Researcher: How does the starting nanobody sit on its target, a CULT domain-containing protein from jawed vertebrates?

Target: MWLVLVPLLLLPVSRLSGQNASQDSPDELLLCRSCGLEVAASRDLRFVASALALAQRNDTVIGERRVPVQLFQNPQGLRFQVLTFKRAAVHRHWPAEEQFSWFPGHSWAVATCPRCHSHLGWSFQPNVWPRHVTDEEFEESEETFVALIIDRLLQENFAATLLLVPKSYRS

Nanobody: QVQLQESGGGLVQPGGSLRLSCAASGTISMFNLMGWYRQAPGKERELVASIVSGGSTHYAESVEGRFTISRDNVKNTLYLQMNSLKPEDTAMYYCRDLQTESWGQGTQVTVSS

Co-folded model of the target and the binder:
Amino acid sequence: MWLVLVPLLLLPVSRLSGQNASQDSPDELLLCRSCGLEVAASRDLRFVASALALAQRNDTVIGERRVPVQLFQNPQGLRFQVLTFKRAAVHRHWPAEEQFSWFPGHSWAVATCPRCHSHLGWSFQPNVWPRHVTDEEFEESEETFVALIIDRLLQENFAATLLLVPKSYRS
Amino acid sequence: QVQLQESGGGLVQPGGSLRLSCAASGTISMFNLMGWYRQAPGKERELVASIVSGGSTHYAESVEGRFTISRDNVKNTLYLQMNSLKPEDTAMYYCRDLQTESWGQGTQVTVSS
């Protein structure tokens, strides 16, 4: 007889559940700064290192995790701090382009908010792919990712505090 | 820093056409996302059309098939061709560089019968 009725099931299960369950990791939703649409979640963060980054910061906290933020510069001299995600709810503007890609081996397409069309970042796909693919093909691959501009996002908890507007409208 | 200047607005009869221009200072990079917005009296500013340097375009449903956005990277100029104009198209039209989040000063389009 393998079953013990009382003590062992509660202890092992609770330790295993607490250590392995994704529900123990807080999800932070990331919103479009301009319109508040949910566009990403902290569960979908995936760091993609690039030697082309000008700098990396490791002091950003999202969903109680420290996440690396990479700084890039485009040919116009504009600088962007980005987070990389395995998926995000963005509109992707194909065809993808290889020129000036921040991630060697990947082509980029502009990514915008699907509601308000604000520029949020870029989607990245392998260079060897056709320059135009479907959203399903993009999202099902483990070789694709989306870079989002951190200062064009709001964390859900921060946005909630902004909605509790002070008595003043001064800013 | 990008400076944007719109032109080409005016008064036109319903069914008429206008072409808006937006001159941008500096070189437009291939990473630029440019757009036209409009604001009618008593309404919020809305996206009308956008274009990336690679030529991909997006249109608001209310203007699709009537308006055409284009860009000339040599002249650093964004265009909006507006055909089959309706009174509902009456608004101040703004050029925007969505990458820098910069706005132009606007040009008035008035469609009246």
């Amino acid at each position: 007889m393998w079953l013990v009725l009382v003590p062992l099931l509660l202890l092992p299960v609770s330790r295993l559940s607490g250590q392995n369950a994704s529900q123990d990791s807080p999800d932070e939703l990331l919103l479009c700064r301009s319109c508040g649409l949910e566009v990403a979640a902290s569960r979908d963060l995936r760091f993609v290192a690039s030697a082309l980054a000008l700098a990396q910061r490791n002091d950003t906290v999202i969903g109680e995790r420290r996440v690396p933020v990479q700084l890039f510069q485009n040919p116009q001299g504009l600088r962007f701090q980005v987070l990389t995600f395995k998926r995000a709810a963005v509109h992707r503007h194909w065809p993808a382009e290889e020129q000036f890609s921040w991630f060697p081996g990947h082509s980029w397409a502009v990514a915008t908010c699907p509601r308000c069309h604000s520029h949020l970042g870029w989607s990245f796909q392998p260079n060897v792919w056709p320059r135009h693919v479907t959203d399903e093909e993009f999202e099902e691959s483990e070789e694709t990712f989306v870079a989002l501009i951190i200062d064009r996002l709001l964390q859900e908890n921060f946005a909630a505090t902004l909605l509790l507007v002070p008595k003043s409208y001064r800013s | 820093q990008v400076q944007l200047q719109e032109s080409g607005g005016g008064l036109v009869q319903p069914g008429g056409s206008l072409r808006l221009s937006c001159a941008a200072s500096g070189t437009i990079s291939m990473f630029n996302l440019m757009g036209w917005y409009r604001q009618a009296p008593g309404k919020e500013r809305e996206l009308v059309a956008s274009i990336v340097s690679g030529g991909s375009t997006h249109y608001a449903e209310s203007v699709e098939g009537r308006f055409t956005i284009s860009r000339d990277n040599v002249k650093n100029t964004l265009y909006l061709q507006m055909n089959s104009l309706k009174p509902e198209d009456t608004a101040m039209y703004y050029c925007r560089d969505l990458q820098t989040e910069s706005w132009g000063q606007g040009t008035q389009v008035t469609v009246s019968s």

Modeller: Numbering each chain sequentially, CDR1 rests on the target's Gln76, Phe100, Trp108 and Val110, and CDR2 on its His93, Trp94, Val110 and His117. In CDR3, Gln99 hydrogen-bonds to target Asn74 and Gln76, lies against Leu78, Phe80 and His119, and binds Arg152 through its backbone. Every structure and every gain, loss or tie here is computed, not measured.

Researcher: What does the first round, T57A/Q99F/E101T, do?

Modeller: Predicted binding is far weaker, with no reliable pose. Binder Thr57 has no steady contact to lose, but phenylalanine cannot make Gln99's side-chain hydrogen bonds, and Glu101 normally lies against target Arg152. The start remains the running best.

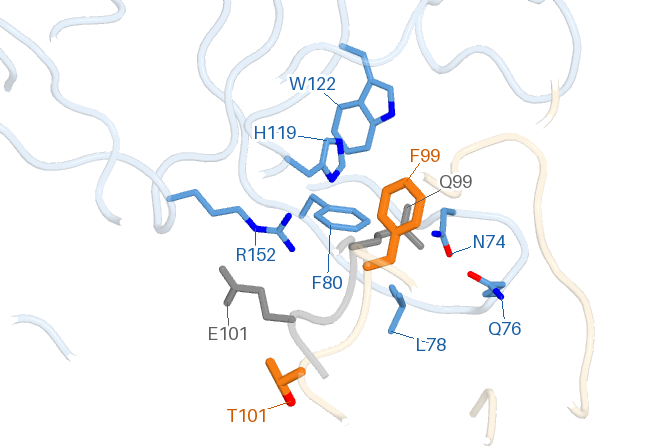
Q99F/E101T near Asn74, Phe80 and Arg152, with old side chains gray, new ones orange and target residues blue. Dashes in these pictures mark polar contacts in a single prediction; a bond that most other predictions lack is treated as absent in the text.

Researcher: And T27V, in CDR1?

Modeller: Predicted binding is about level, so the swap is dropped. Threonine only grazes target Gln76; valine leans on it and adds a backbone hydrogen bond, without evident benefit.

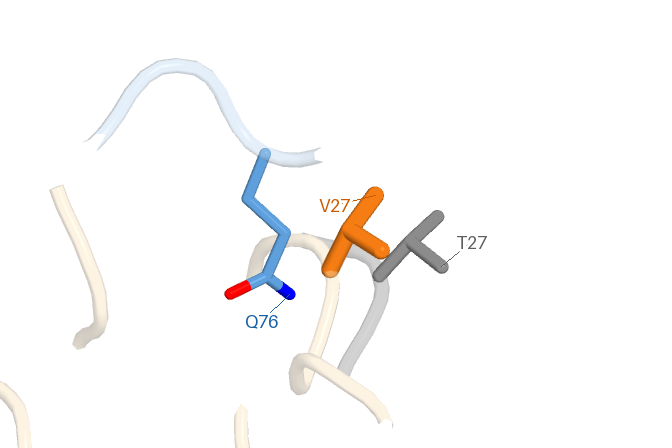
T27V beside target Gln76.

Researcher: M30P/Q99E?

Modeller: Predicted binding is stronger, making this the running best. Met30 hardly touches the target, and Pro30 has no steady contact. Glu99 keeps target Asn74, Phe80, His119 and Arg152 but loses Gln76 and Leu78. The contacts don't explain the gain; proline may stiffen CDR1, or the acid may suit nearby Arg152.

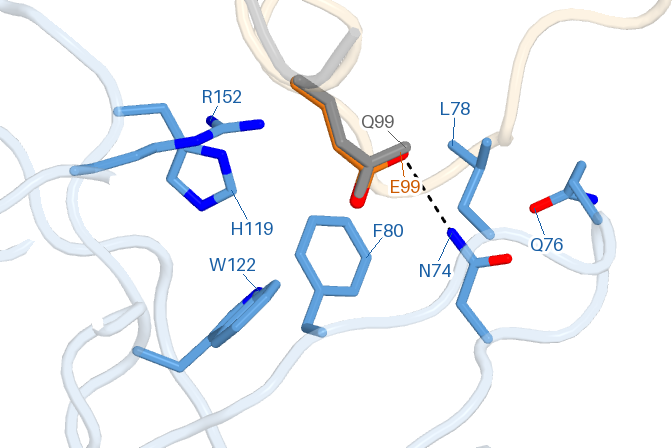
Q99E among target Asn74, Gln76, Phe80 and Arg152.

Researcher: What about E99Y alone?

Modeller: It leaves predicted binding far weaker and the pose unresolved. The ring may be too bulky for the space where glutamate meets target Asn74, Phe80 and His119. Glu99 stays.

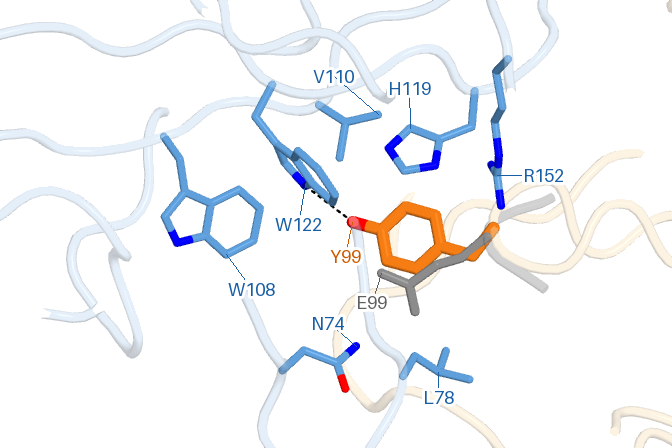
E99Y with target Asn74, His119, Trp122 and Arg152.

Researcher: G54N, in CDR2?

Modeller: Predicted binding is stronger, and the swap joins the running best. Glycine merely brushes target Pro95, whereas asparagine rests on it and hydrogen-bonds to the backbone of His93 and Pro95. Binder Ser56 also gains a bond to His93, though Leu33 eases off Val110. An amide plausibly suits this loop's exposed backbone.

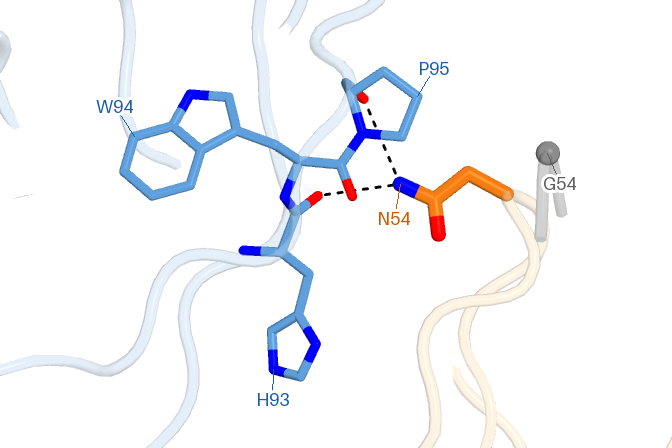
G54N beside target His93, Trp94 and Pro95.

Researcher: F31V/L33F/L98F?

Modeller: Together they give stronger predicted binding, and all carry forward. Val31 gives up phenylalanine's contact with target Phe100 and Trp108. However, Phe33 settles on Val110, Thr112 and His119, which leucine only skims, and Phe98 adds contact with His117 and His119. The rings probably cover this strand surface and its histidines better, though no swap is isolated.

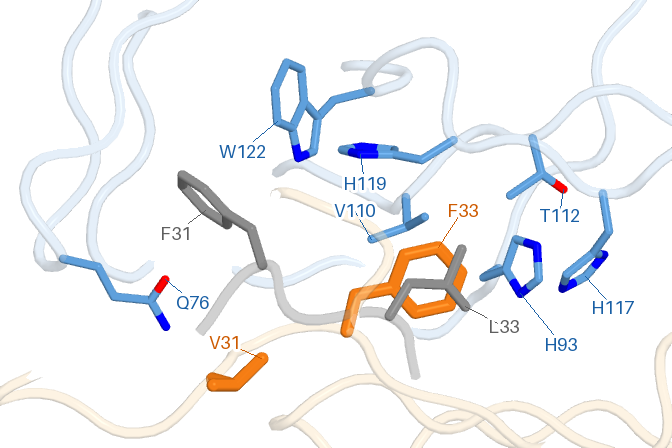
L33F/F31V with target Gln76, Val110, Thr112 and His119.

Researcher: F98Y/E99T, both in CDR3?

Modeller: Far weaker binding is predicted, so neither is kept. The pose shifts: Tyr98 loses target His117, Thr99 loses Phe80, and both lose their backbone bonds to Arg152. Threonine now bonds to Asn74 through its backbone, perhaps because its side chain is too short.

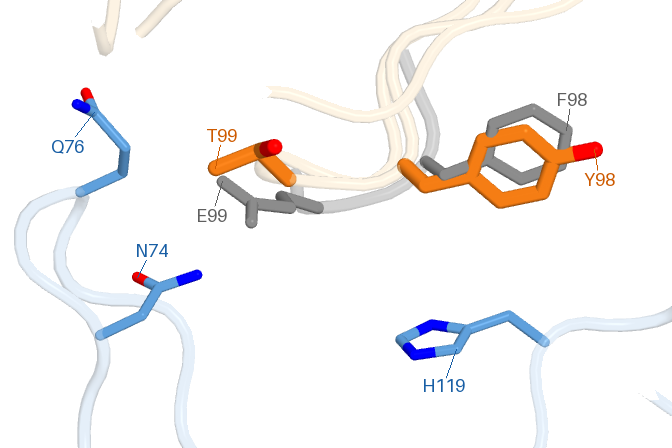
E99T/F98Y near target Asn74, Gln76 and His119, with the old binder laid onto the new pose.

Researcher: S56Y/F98Q?

Modeller: Predicted binding is much weaker, and the running best stands. Tyr56 bonds to target His91 and lies on His93 and Trp94, but forfeits serine's bonds to their backbone. Gln98 loses the ring's contact with His117 and His119. Either loss could matter.

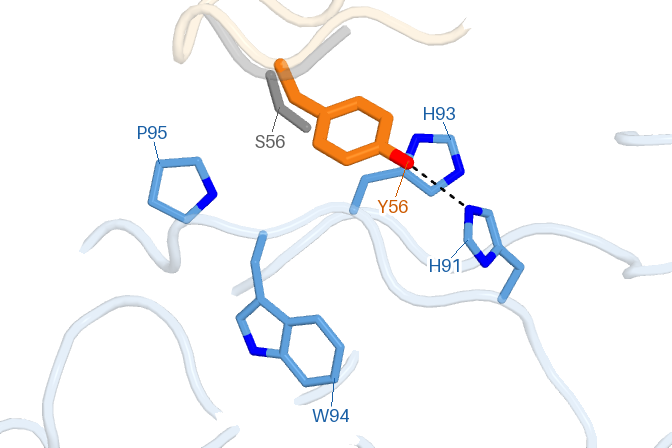
S56Y beside target His91, His93 and Trp94.

Researcher: H58Y, in CDR2?

Modeller: Predicted binding hardly changes. Either ring sits against target His117, so they appear interchangeable. His58 stays.

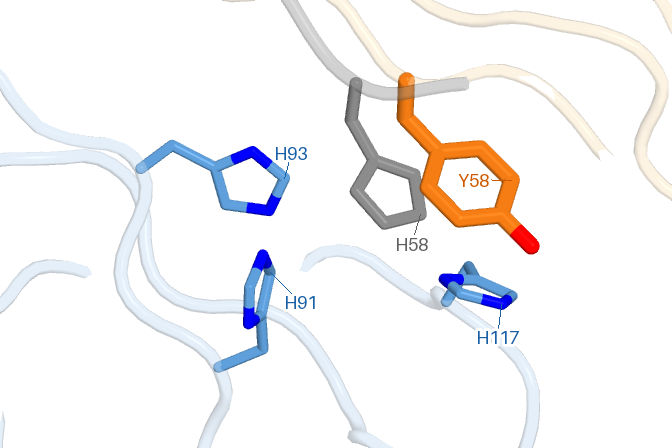
H58Y with target His91, His93 and His117.

Researcher: P30R/E99L?

Modeller: Predicted binding becomes far weaker, without a trustworthy pose, and both are discarded. In the running best, Pro30's backbone bonds to target Gln76, and arginine may loosen that loop. Leucine cannot reproduce Glu99's side-chain bond to Asn74.

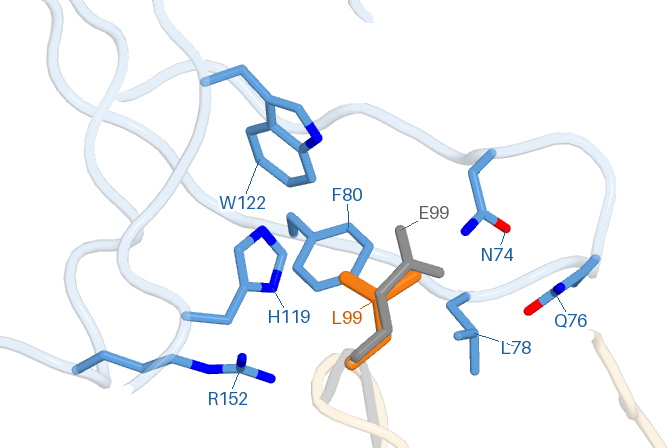
E99L near target Asn74, Phe80 and Arg152, with the variant laid onto the earlier design's pose.

Researcher: V31S/S50L/S56D?

Modeller: These also make predicted binding much weaker and are dropped. Position 31 touches little either way. In CDR2, Leu50 replaces a hydrogen bond to target His117 with simple contact, and Asp56 loses the bonds to the backbone of His93 and Trp94. The serines' small hydroxyl-bearing side chains may fit these spots better.

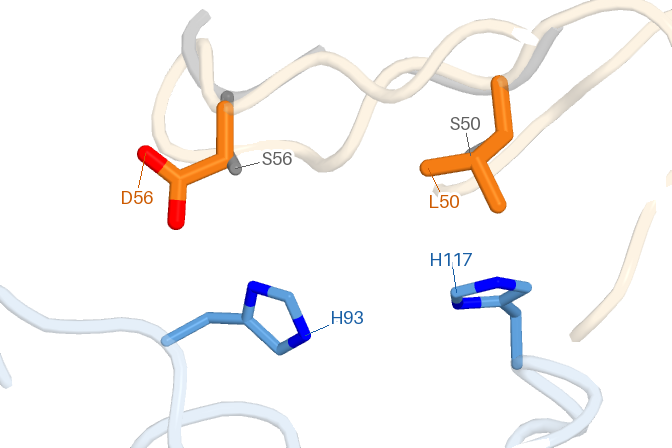
S56D/S50L near target His93 and His117, with the old binder laid onto the new pose.

Researcher: S29N/F98Y?

Modeller: Predicted binding is essentially unchanged, as is the running best. Asn29 trades contact with target Gln76 for a bond to Pro75's backbone, while Tyr98 keeps all of phenylalanine's contacts. That suggests E99T was the main trouble in F98Y/E99T.

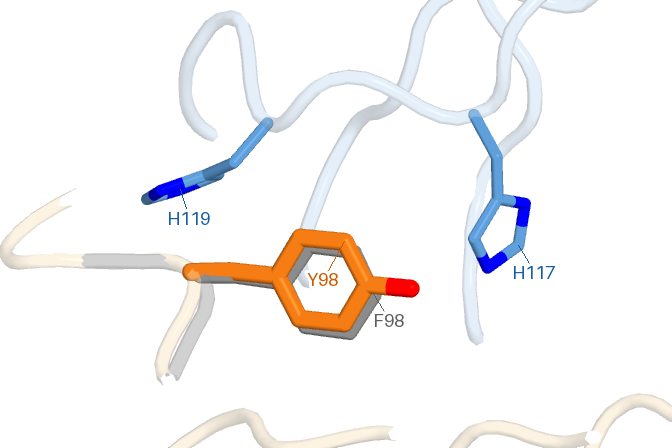
F98Y beside target His117 and His119.

Researcher: V52A/N54S/E99L?

Modeller: Predicted binding is far weaker, and no dependable pose emerges, so none stays. Alanine offers less than Val52 to cover target Trp108 and Val110, serine may not reach Pro95's backbone, and leucine again removes the polar group facing Asn74. Their effects can't be separated.

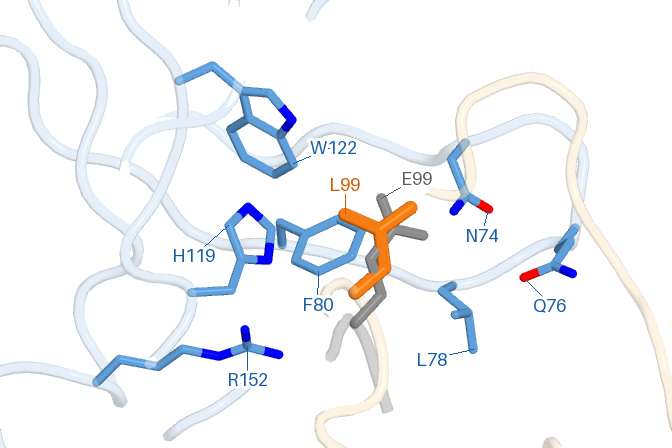
E99L among target Asn74, Phe80, His119 and Arg152.

Researcher: E99P/E101Q?

Modeller: Predicted binding holds about steady, and the pair is not adopted. Pro99 loses target Asn74 and Phe80 but meets His119 and keeps the backbone bond to Arg152. Gln101 still touches Arg152, without glutamate's salt bridge. New CDR1 contacts may compensate, but the Asn74 bond and salt bridge look dispensable here.

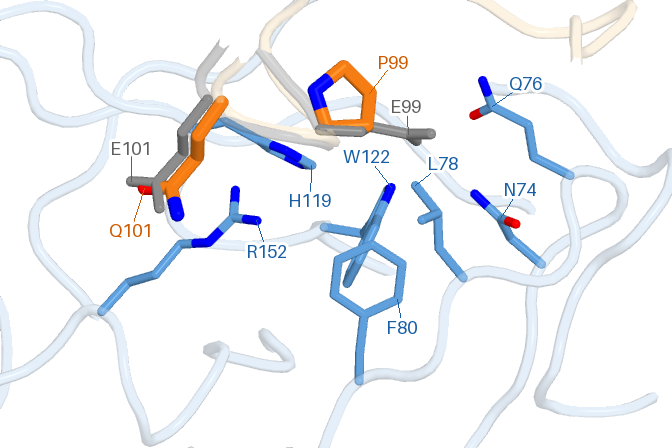
E99P/E101Q with target Asn74, His119 and Arg152.

Researcher: T27S/S29K/F33Y?

Modeller: No real change in predicted binding, so the running best stays. Ser27 and Lys29 draw away from target Gln76. Tyr33 preserves the contacts with Val110, Thr112 and His119 and adds a bond to His117's backbone, so either ring seems to fit.

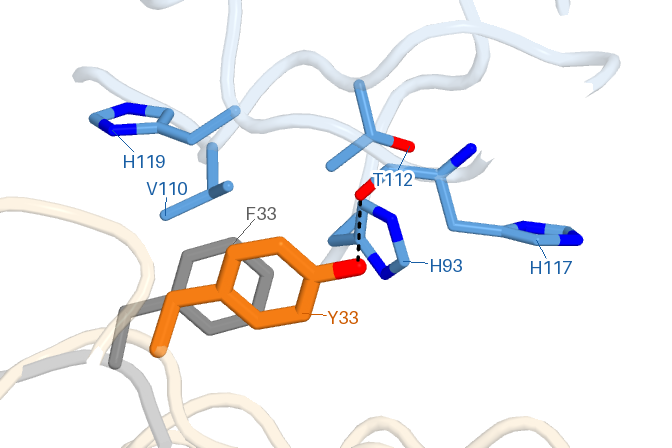
F33Y with target Val110, Thr112, His117 and His119.

Researcher: S50I/S56N?

Modeller: Binding is predicted to be far weaker, and both are set aside. Ile50 loses target His117 altogether; Asn56 keeps the bond to Trp94's backbone but loses His93. Again, larger replacements seem to disrupt the serines' hydrogen bonds.

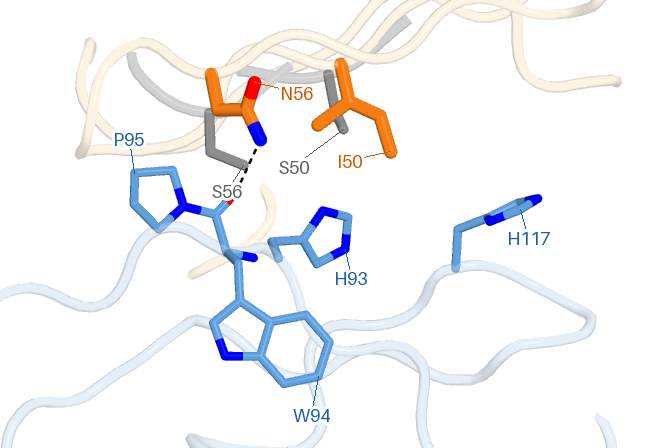
S56N/S50I near target His93, Trp94 and His117.

Researcher: Which design is best overall?

Modeller: The one carrying M30P/F31V/L33F/G54N/L98F/Q99E, with far stronger predicted binding than the start and a confidently modelled interface.

Final design: QVQLQESGGGLVQPGGSLRLSCAASGTISPVNFMGWYRQAPGKERELVASIVSNGSTHYAESVEGRFTISRDNVKNTLYLQMNSLKPEDTAMYYCRDFETESWGQGTQVTVSS

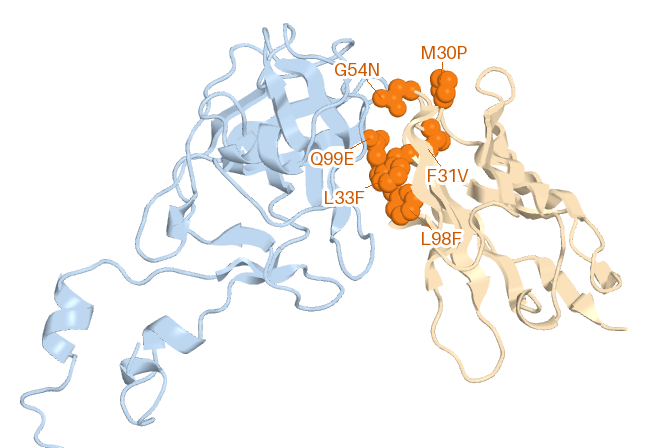
The whole final complex, target pale blue and binder pale orange, with side chains that differ from the start as orange spheres.

Researcher: So what does this target want from a binder?

Modeller: The predictions favor aromatic rings at binder positions 33 and 98, over the target's Val110, Thr112, His117 and His119, with Val52 covering Trp108 and Val110 and a ring at 58 against His117. They favor small polar side chains elsewhere in CDR2: Asn54 and Ser56 for the backbone of the target's His93 to Pro95 loop, and Ser50 for His117. Larger residues at 50 or 56 look risky, though they only appear alongside other swaps.

Binder positions 98 and 99 should keep their backbone bonds to target Arg152. The favored design pairs Glu99 with Pro30, and proline at 99 is tolerated alongside Gln101. Avoid tyrosine at 99, and probably phenylalanine, leucine and threonine, which appear only in combinations with much weaker predicted binding. Positions 27 and 29 look forgiving.